The target is a bacterial protein listed under the name "RNA signal recognition particle 4.5S RNA".

Target sequence: MTYIDGYLAPVPAHKREAYIALGKKTGAVLMEYGALRIVESWIDDESGDDSQFHAEDARGDLENRTDGMVTTFAQAMRTQGDEGVVFSWVEWPDKETRDRGLAAAMADPRMQVNDEEGAFDGKRLIASGFTPILEF

Starting binder: SDMTKKELAEMVLDAMEKNMKDLIDEIVDAIKDADDDGDDEKVIKAIKKFKNNLPLFYLQYDFAMYLLNQ

Structure prediction before any mutation:
Amino acid sequence: MTYIDGYLAPVPAHKREAYIALGKKTGAVLMEYGALRIVESWIDDESGDDSQFHAEDARGDLENRTDGMVTTFAQAMRTQGDEGVVFSWVEWPDKETRDRGLAAAMADPRMQVNDEEGAFDGKRLIASGFTPILEF
Amino acid sequence: SDMTKKELAEMVLDAMEKNMKDLIDEIVDAIKDADDDGDDEKVIKAIKKFKNNLPLFYLQYDFAMYLLNQ
């Protein structure tokens, strides 16, 4: 059964090409160390205005939330200005291959960033490992 | 070869330390060059390069801690 590393990060739209270039470099290294598949995806702002999927009363609750509840990835990432969200994952054959492969990748100098421009704020990247519980 | 989880964590942390040292050395060298010619551009670039590696450093640290707790 596969193992998955999942990632979310806010990325300024004007840095989207820098993000893709970084992803090509880092993705190649991950694939060499045993990753099966990598997807980098950009949030689709037109996939849904969540106000359209809620009753009018719920729409007011969404706008006035004080308890920290969120309904979209953009809200969860607290995107500002021209920021989108990158939703990404790496598929591995199993957890043991992932632990060894990811360690090797993180130790590989090709993962180092030589570009002064940067693509996103690393403090706002969130990541977790996942065990699939259902596949079709 | 089959490395232990501790050995994998040490490999990741050693790579993190080496990269941080190399980036700091680059900043120090840029400061020395700025003292010679009065141009701070190399210092600013070196500091930005360090900042741009912070995502990798955070991931390396968190993953090494994960491995050590296995």
């Amino acid at each position: 059964m596969t193992y998955i590393d999942g990632y979310l990060a806010p990325v300024p739209a004007h840095k989207r090409e820098a993000y893709i270039a970084l992803g090509k470099k880092t993705g190649a290294v991950l694939m060499e160390y045993g990753a099966l598949r990598i997807v980098e995806s950009w949030i689709d702002d037109e996939s849904g205005d969540d106000s359209q999927f809620h009753a009018e009363d719920a729409r007011g609750d969404l706008e006035n939330r004080t308890d920290g509840m969120v309904t979209t990835f953009a809200q969860a990432m607290r995107t500002q200005g021209d920021e989108g969200v990158v939703f990404s994952w790496v598929e591995w054959p199993d957890k043991e291959t992932r632990d060894r492969g990811l360690a090797a990748a993180m130790a590989d100098p090709r993962m180092q960033v030589n570009d002064e421009e940067g693509a996103f704020d690393g403090k706002r990247l969130i990541a977790s490992g996942f065990t699939p519980i259902l596949e079709f | 070869s089959d490395m232990t989880k501790k050995e994998l964590a040490e490999m990741v942390l050693d790579a993190m330390e080496k990269n941080m040292k190399d980036l700091i050395d680059e900043i120090v060298d840029a400061i020395k060059d700025a003292d010679d010619d009065g141009d701070d551009e190399k210092v600013i670039k070196a500091i930005k390069k360090f900042k741009n590696n912070l995502p990798l450093f955070y991931l390396q640290y968190d993953f090494a801690m994960y491995l050590l707790n296995q």

Every structure and outcome here comes from computational prediction, and no affinity was measured.

The first design, K48->R/K51->E/L59->F, performed on a par with the starting binder in silico. Binder F59 rested against target L125 as leucine had, suggesting room for a larger hydrophobic side chain. Neither R48 nor E51 engaged the target consistently, and binder Y66 lost contact with target K95. The starting binder remained the running best.

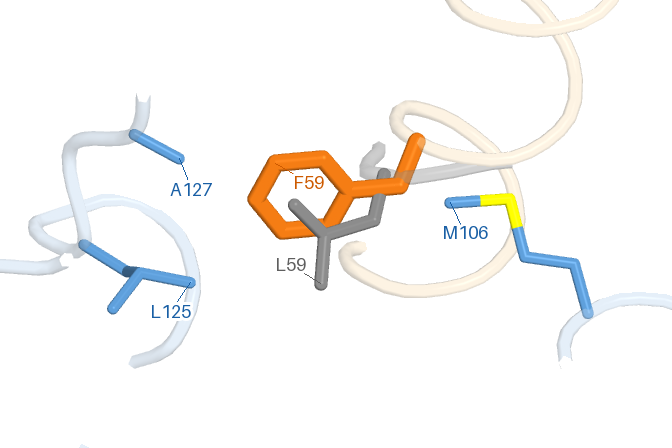
L59->F near target M106, L125 and A127, with the old side chain in gray, the new one in orange and target residues in blue. The close-ups each come from a single predicted structure, whose polar contacts are dashed; some don't hold up in repeat predictions, and the text doesn't count them.

L8->D/P55->A/Q60->M left predicted binding about the same. Binder D8 turned a packing contact with target R100 into a salt bridge, and A55 kept proline's contacts with target F120 and G122. Binder M60 still met target M106, without glutamine's backbone hydrogen bond. The new charge pair may have offset losses such as binder K5's bridge to target E96.

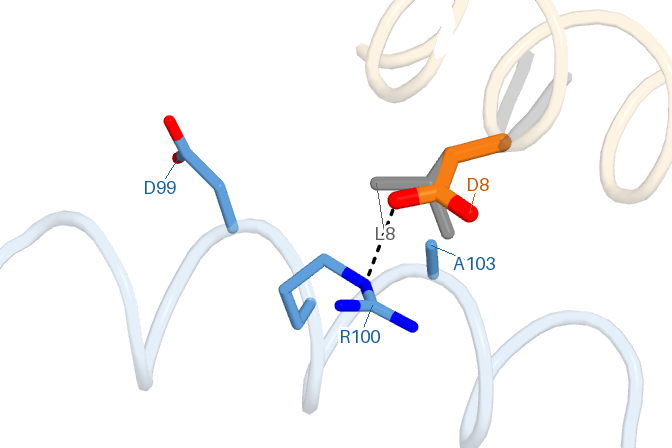
L8->D beside target D99, R100 and A103.

N19->L/K48->R/Y61->D underperformed the running best by a wide margin in silico and could not be placed reliably on the target. Binder N19 had lain against target Q112, K48 had only grazed target E116, and Y61 had no regular partner. These sparse contacts do not explain the loss.

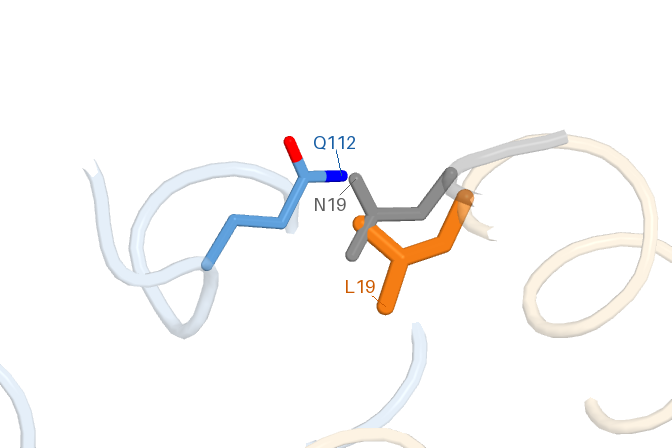
N19->L near target Q112, overlaid on the earlier design's pose.

K49->M/P55->S/Y66->F was computed to be strongly unfavorable, with no dependable binding mode. Phenylalanine lacks the hydroxyl available to binder Y66 for its hydrogen bond to target D99. Serine put a polar group where binder P55 had met target F120, and methionine removed a charge beside target N114. Any of these could have contributed.

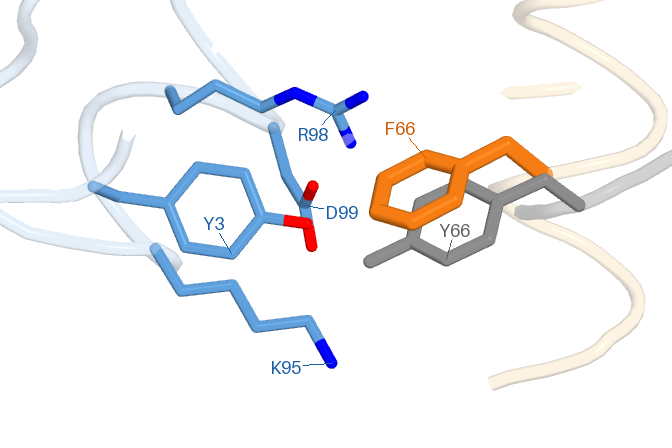
Y66->F on the earlier pose, with target Y3, K95, R98 and D99.

M3->E/V12->F/P55->D was predicted to diminish binding sharply, and its placement was uncertain. Binder V12 had fitted against target A103 and M106, where a phenyl ring may be too bulky. Aspartate at binder position 55 would probably be costly to bury beside target F120. Binder M3 had reached target R100 through a backbone hydrogen bond, making its side chain's role unclear.

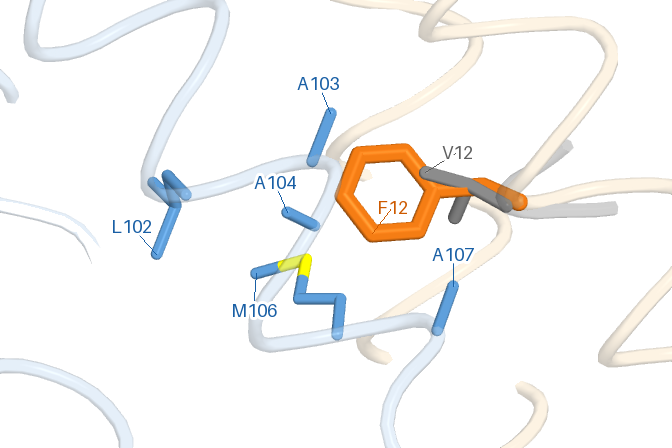
V12->F superimposed on the earlier pose, facing target A103, M106 and A107.

N19->L/K49->R/L59->F was computed to be roughly neutral. Binder L19 retained the contact with target Q112, and F59 reached target M106 as well as L125. Binder R49, however, only brushed the target loop from Q112 to D115, where lysine had packed against N114. Binder Y66 again lost target K95, so gains and losses may have cancelled.

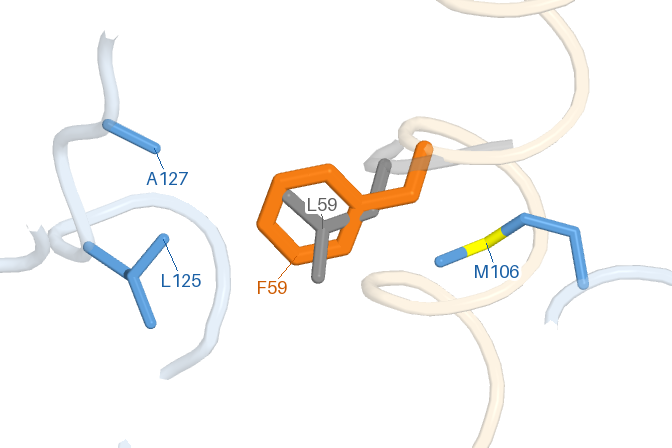
L59->F alongside target M106, L125 and A127.

T4->S/K5->S/N52->D made no appreciable difference in silico. Binder position 4 stayed off the interface, while S5 gave up lysine's salt bridges to target E96 and D99. Binder D52 still nestled against target V113 and G118 but lost the hydrogen bonds to the backbone of target D115 and E116. Those polar contacts therefore seemed dispensable in this setting.

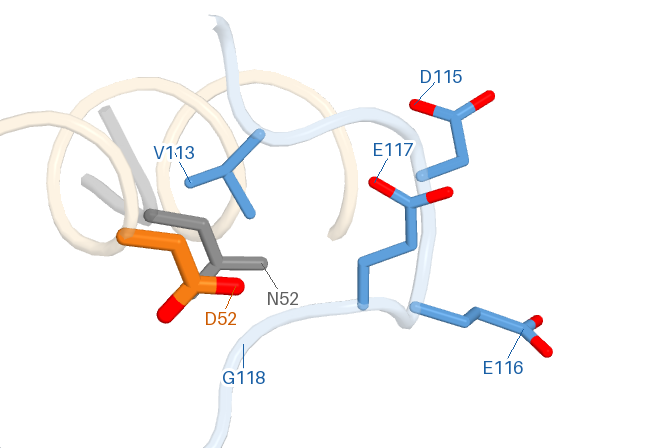
N52->D at the target loop containing V113, D115, E116 and G118.

With K49->H/L56->A/Q60->L, predicted binding diminished greatly and no trustworthy pose emerged. Binder L56 had covered target M111 and Q112, a space alanine probably could not fill. Leucine could not reproduce binder Q60's hydrogen bond to the target M106 backbone, and histidine changed the side chain facing target N114. Their effects could not be separated.

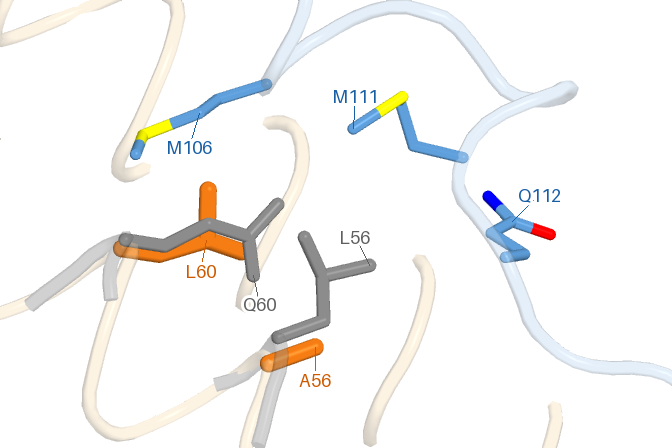
Q60->L/L56->A laid over the earlier pose, with target M106, M111 and Q112.

L8->F/K48->R/L56->K heavily underperformed in silico, leaving the complex poorly defined. Lysine brought a charge to the spot where binder L56 had met target M111, a likely mismatch with that nonpolar side chain. Binder F8 may also have crowded target R100 and A103. K48->R had already appeared in a neutral design, making it a weaker suspect.

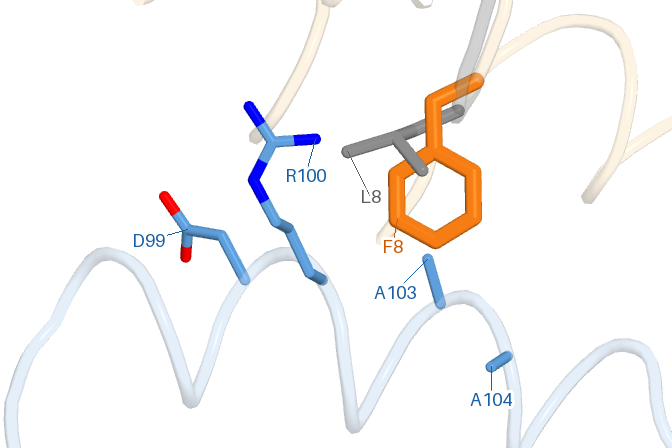
L8->F placed on the earlier pose, near target D99, R100, A103 and A104.

N52->F/L56->P/Q60->N was computed to be highly unfavorable and yielded no credible pose. Phenylalanine replaced the compact binder N52 beside target V113 and G118, while proline at position 56 probably distorted the binder's second helix. Asparagine also shortened the side chain that had bonded to the backbone of target M106.

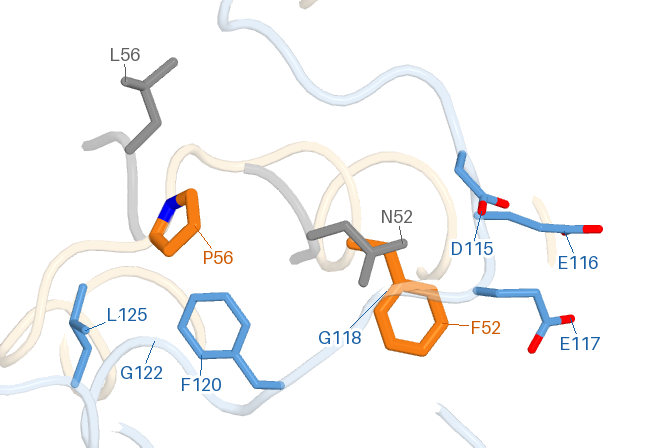
N52->F/L56->P overlaid on the earlier pose, with target D115, E116, G118 and F120.

S1->L/P55->M/F63->Y underperformed the running best in silico. Binder Y63 hydrogen-bonded to target D99 and kept target L102, A103 and M106, but lost phenylalanine's packing against target R98 and D99. Binder M55 retained proline's partners, and L1 had none. Binder V12 and M60's counterpart here, Q60, both stopped packing against target M106, so the new hydrogen bonds may have come with a poorer fit.

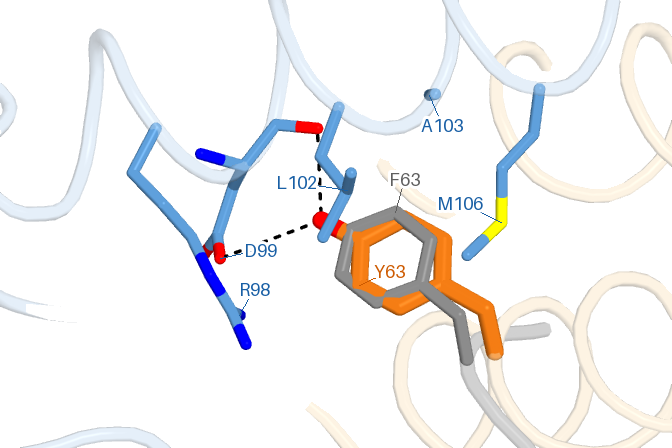
F63->Y among target R98, D99, L102, A103 and M106.

A15->S/L59->V/Y66->W was predicted to diminish binding severely, with no settled position on the target. Serine added polarity where binder A15 had touched target A107, valine may have been too short to reach target L125, and tryptophan added bulk beside target K95 and D99. No single cause was isolated.

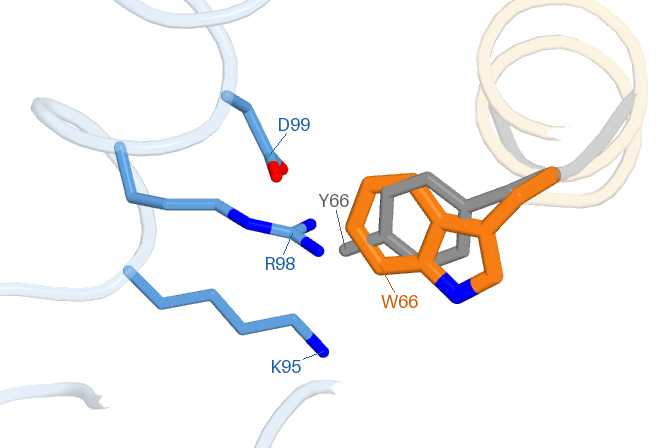
Y66->W on the earlier pose, next to target K95, R98 and D99.

M11->R/Q60->A/L67->A also underperformed badly in silico, and its pose was unreliable. Binder M11 had lain across target A103 and A107, a nonpolar patch that probably suits arginine poorly. The two alanines removed most of the side chains that had met target M106 and D99.

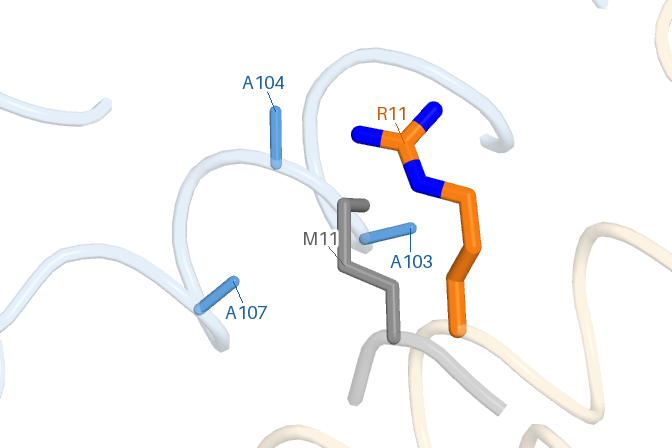
M11->R near target A103, A104 and A107.

N19->L/F57->L/Q60->M outperformed the starting binder in silico and became the running best. Binder L19 stayed against target Q112, L57 remained off the interface, and M60 offered target M106 a nonpolar partner without the hydrogen bond. Elsewhere, binder K49 gained target D115 and N52 bonded to the target N114 backbone, although binder V12 lost target M106. A better fit along the target loop may explain the gain, but no substitution can be credited alone.

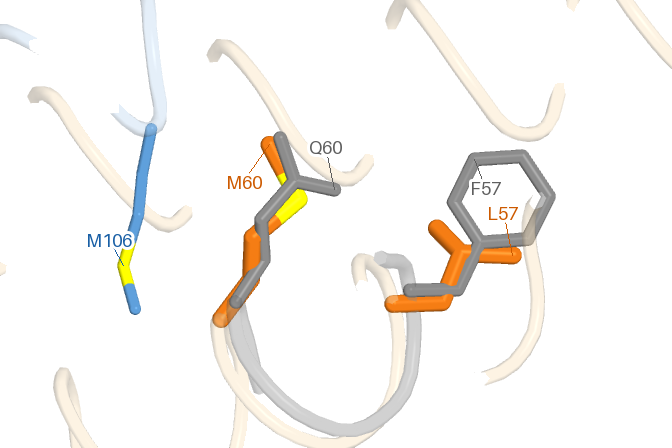
Q60->M/F57->L shown with target M106.

K5->S/K48->R/P55->A was predicted to boost binding further, and all three substitutions were carried forward. Binder R48 added a salt bridge to target D115, where lysine had only packed. Binder A55 kept target F120 and G122, and its neighbor L54 gained target K123. These changes apparently outweighed the loss of binder K5's salt bridge and Y66's hydrogen bond to target D99. With L19 and R48 both accommodated, Y61->D became the likeliest cause of the third design's decline.

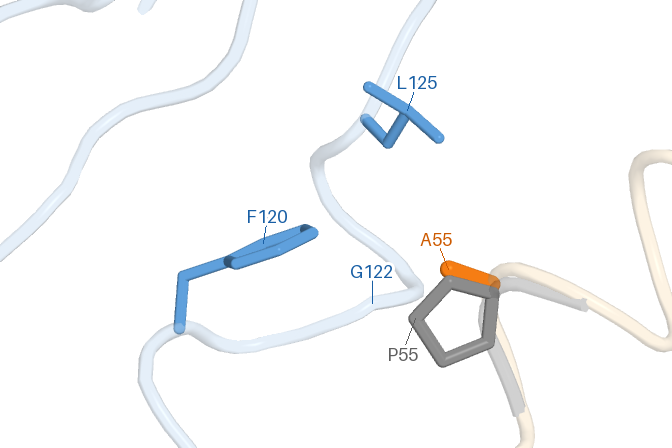
P55->A beside target F120, G122 and L125.

S1->G/N52->T/L67->M was computed to be very unfavorable against the new running best. Binder T52 bonded to the backbone of target A119 and F120 instead of N114 and D115, and binder R48 and K49 both lost target D115. Binder G1 and M67 kept their predecessors' contacts, so the shifted hold on the loop seemed the likeliest explanation.

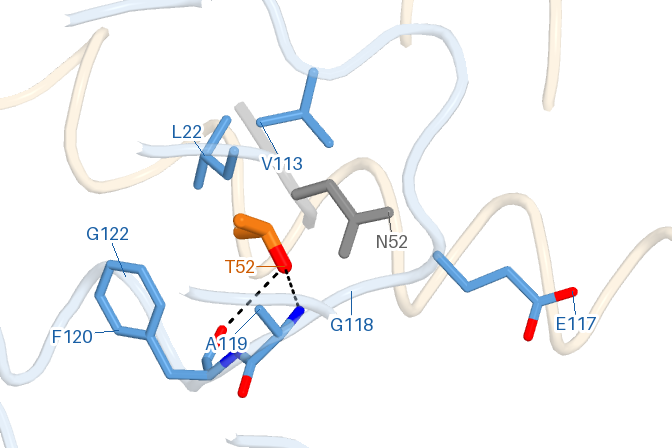
N52->T with target V113, G118, A119 and F120.

L8->M/A55->V/M60->K substantially underperformed in silico. Binder M8 kept leucine's partners, but the branched V55 lost target F120. Binder K60 restored a hydrogen bond to the target M106 backbone while placing a charge beside that hydrophobic residue. The bridge from binder R48 to target D115 disappeared, as did contacts with target K123 and Q112, suggesting that the second helix sat less well.

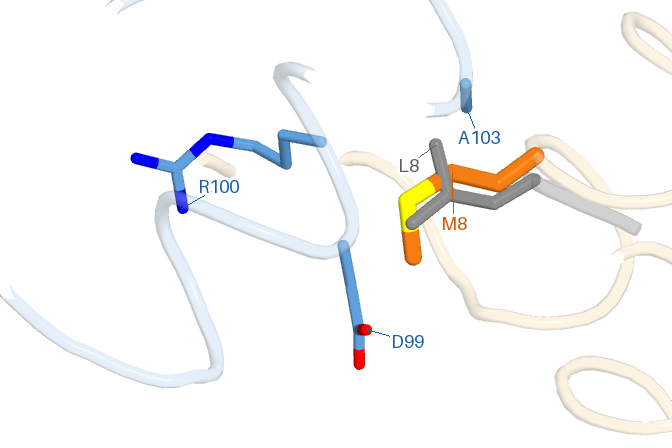
L8->M facing target D99, R100 and A103.

L8->E/L19->N/R48->K was predicted to diminish binding markedly. Binder E8 only skimmed target D99, R100 and A103, where leucine had packed, and K48 lost arginine's hold on target D115. Binder N19 gained a hydrogen bond to target Q112, apparently too little compensation. Aspartate had been tolerated at binder position 8 when it paired with target R100, so negative charge alone was an unlikely explanation.

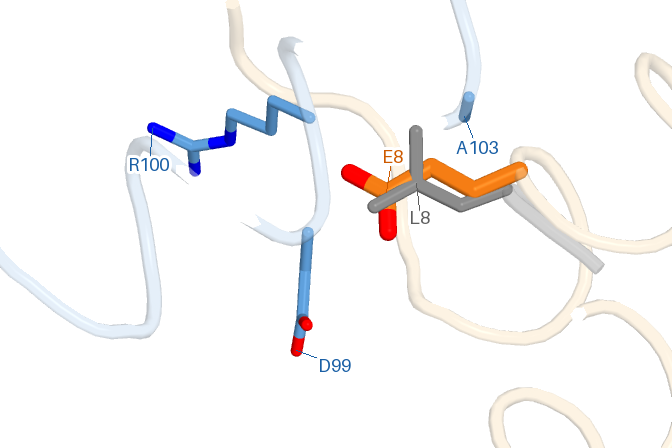
L8->E next to target D99, R100 and A103.

The best design overall carried K5->S/N19->L/K48->R/P55->A/F57->L/Q60->M. It far outperformed the starting binder in silico, and its interface was predicted with confidence.

Final binder: SDMTSKELAEMVLDAMEKLMKDLIDEIVDAIKDADDDGDDEKVIKAIRKFKNNLALLYLMYDFAMYLLNQ

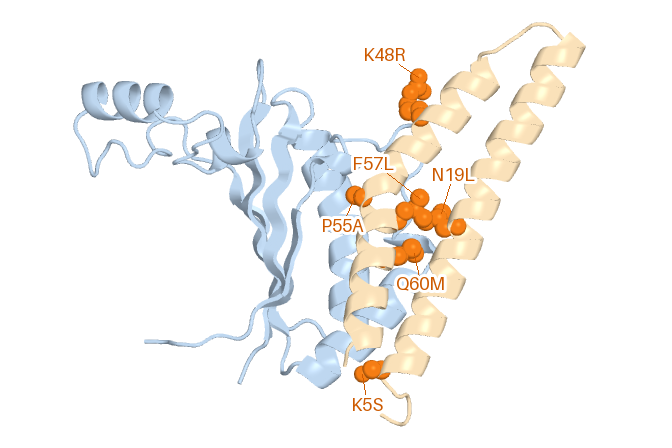
The final complex, with the target in pale blue, the binder in pale orange and side chains that differ from the start as orange spheres.

Overall, the predictions favored a largely nonpolar binder face against the target helix from R98 to A107, supplied by L8, M11, V12, A15, M60 and F63. They also favored leucine at binder positions 19 and 56 beside target Q112, with L56 covering target M111 too. Small, nonpolar alanine or proline suited binder position 55 against target F120 and G122, and either leucine or phenylalanine suited position 59 against target L125. At the target loop from V113 to D115, the preference was polar: binder N52 and N53 bonded to the backbone, and R48 paired with target D115. The salt bridges of binder K5 appeared expendable.

The predictions disfavored designs with charge at binder positions 11, 55, 56, 60 or 61, extra bulk at 12 or 55, threonine or phenylalanine at 52, tyrosine at 63, or any tested replacement of L56 or Y66. Because substitutions always came in groups, each of these cautions is an inference. Added hydrogen bonds repeatedly failed to make up for lost packing, so the predictions favored keeping both the hydrophobic fit and the hold on the target loop.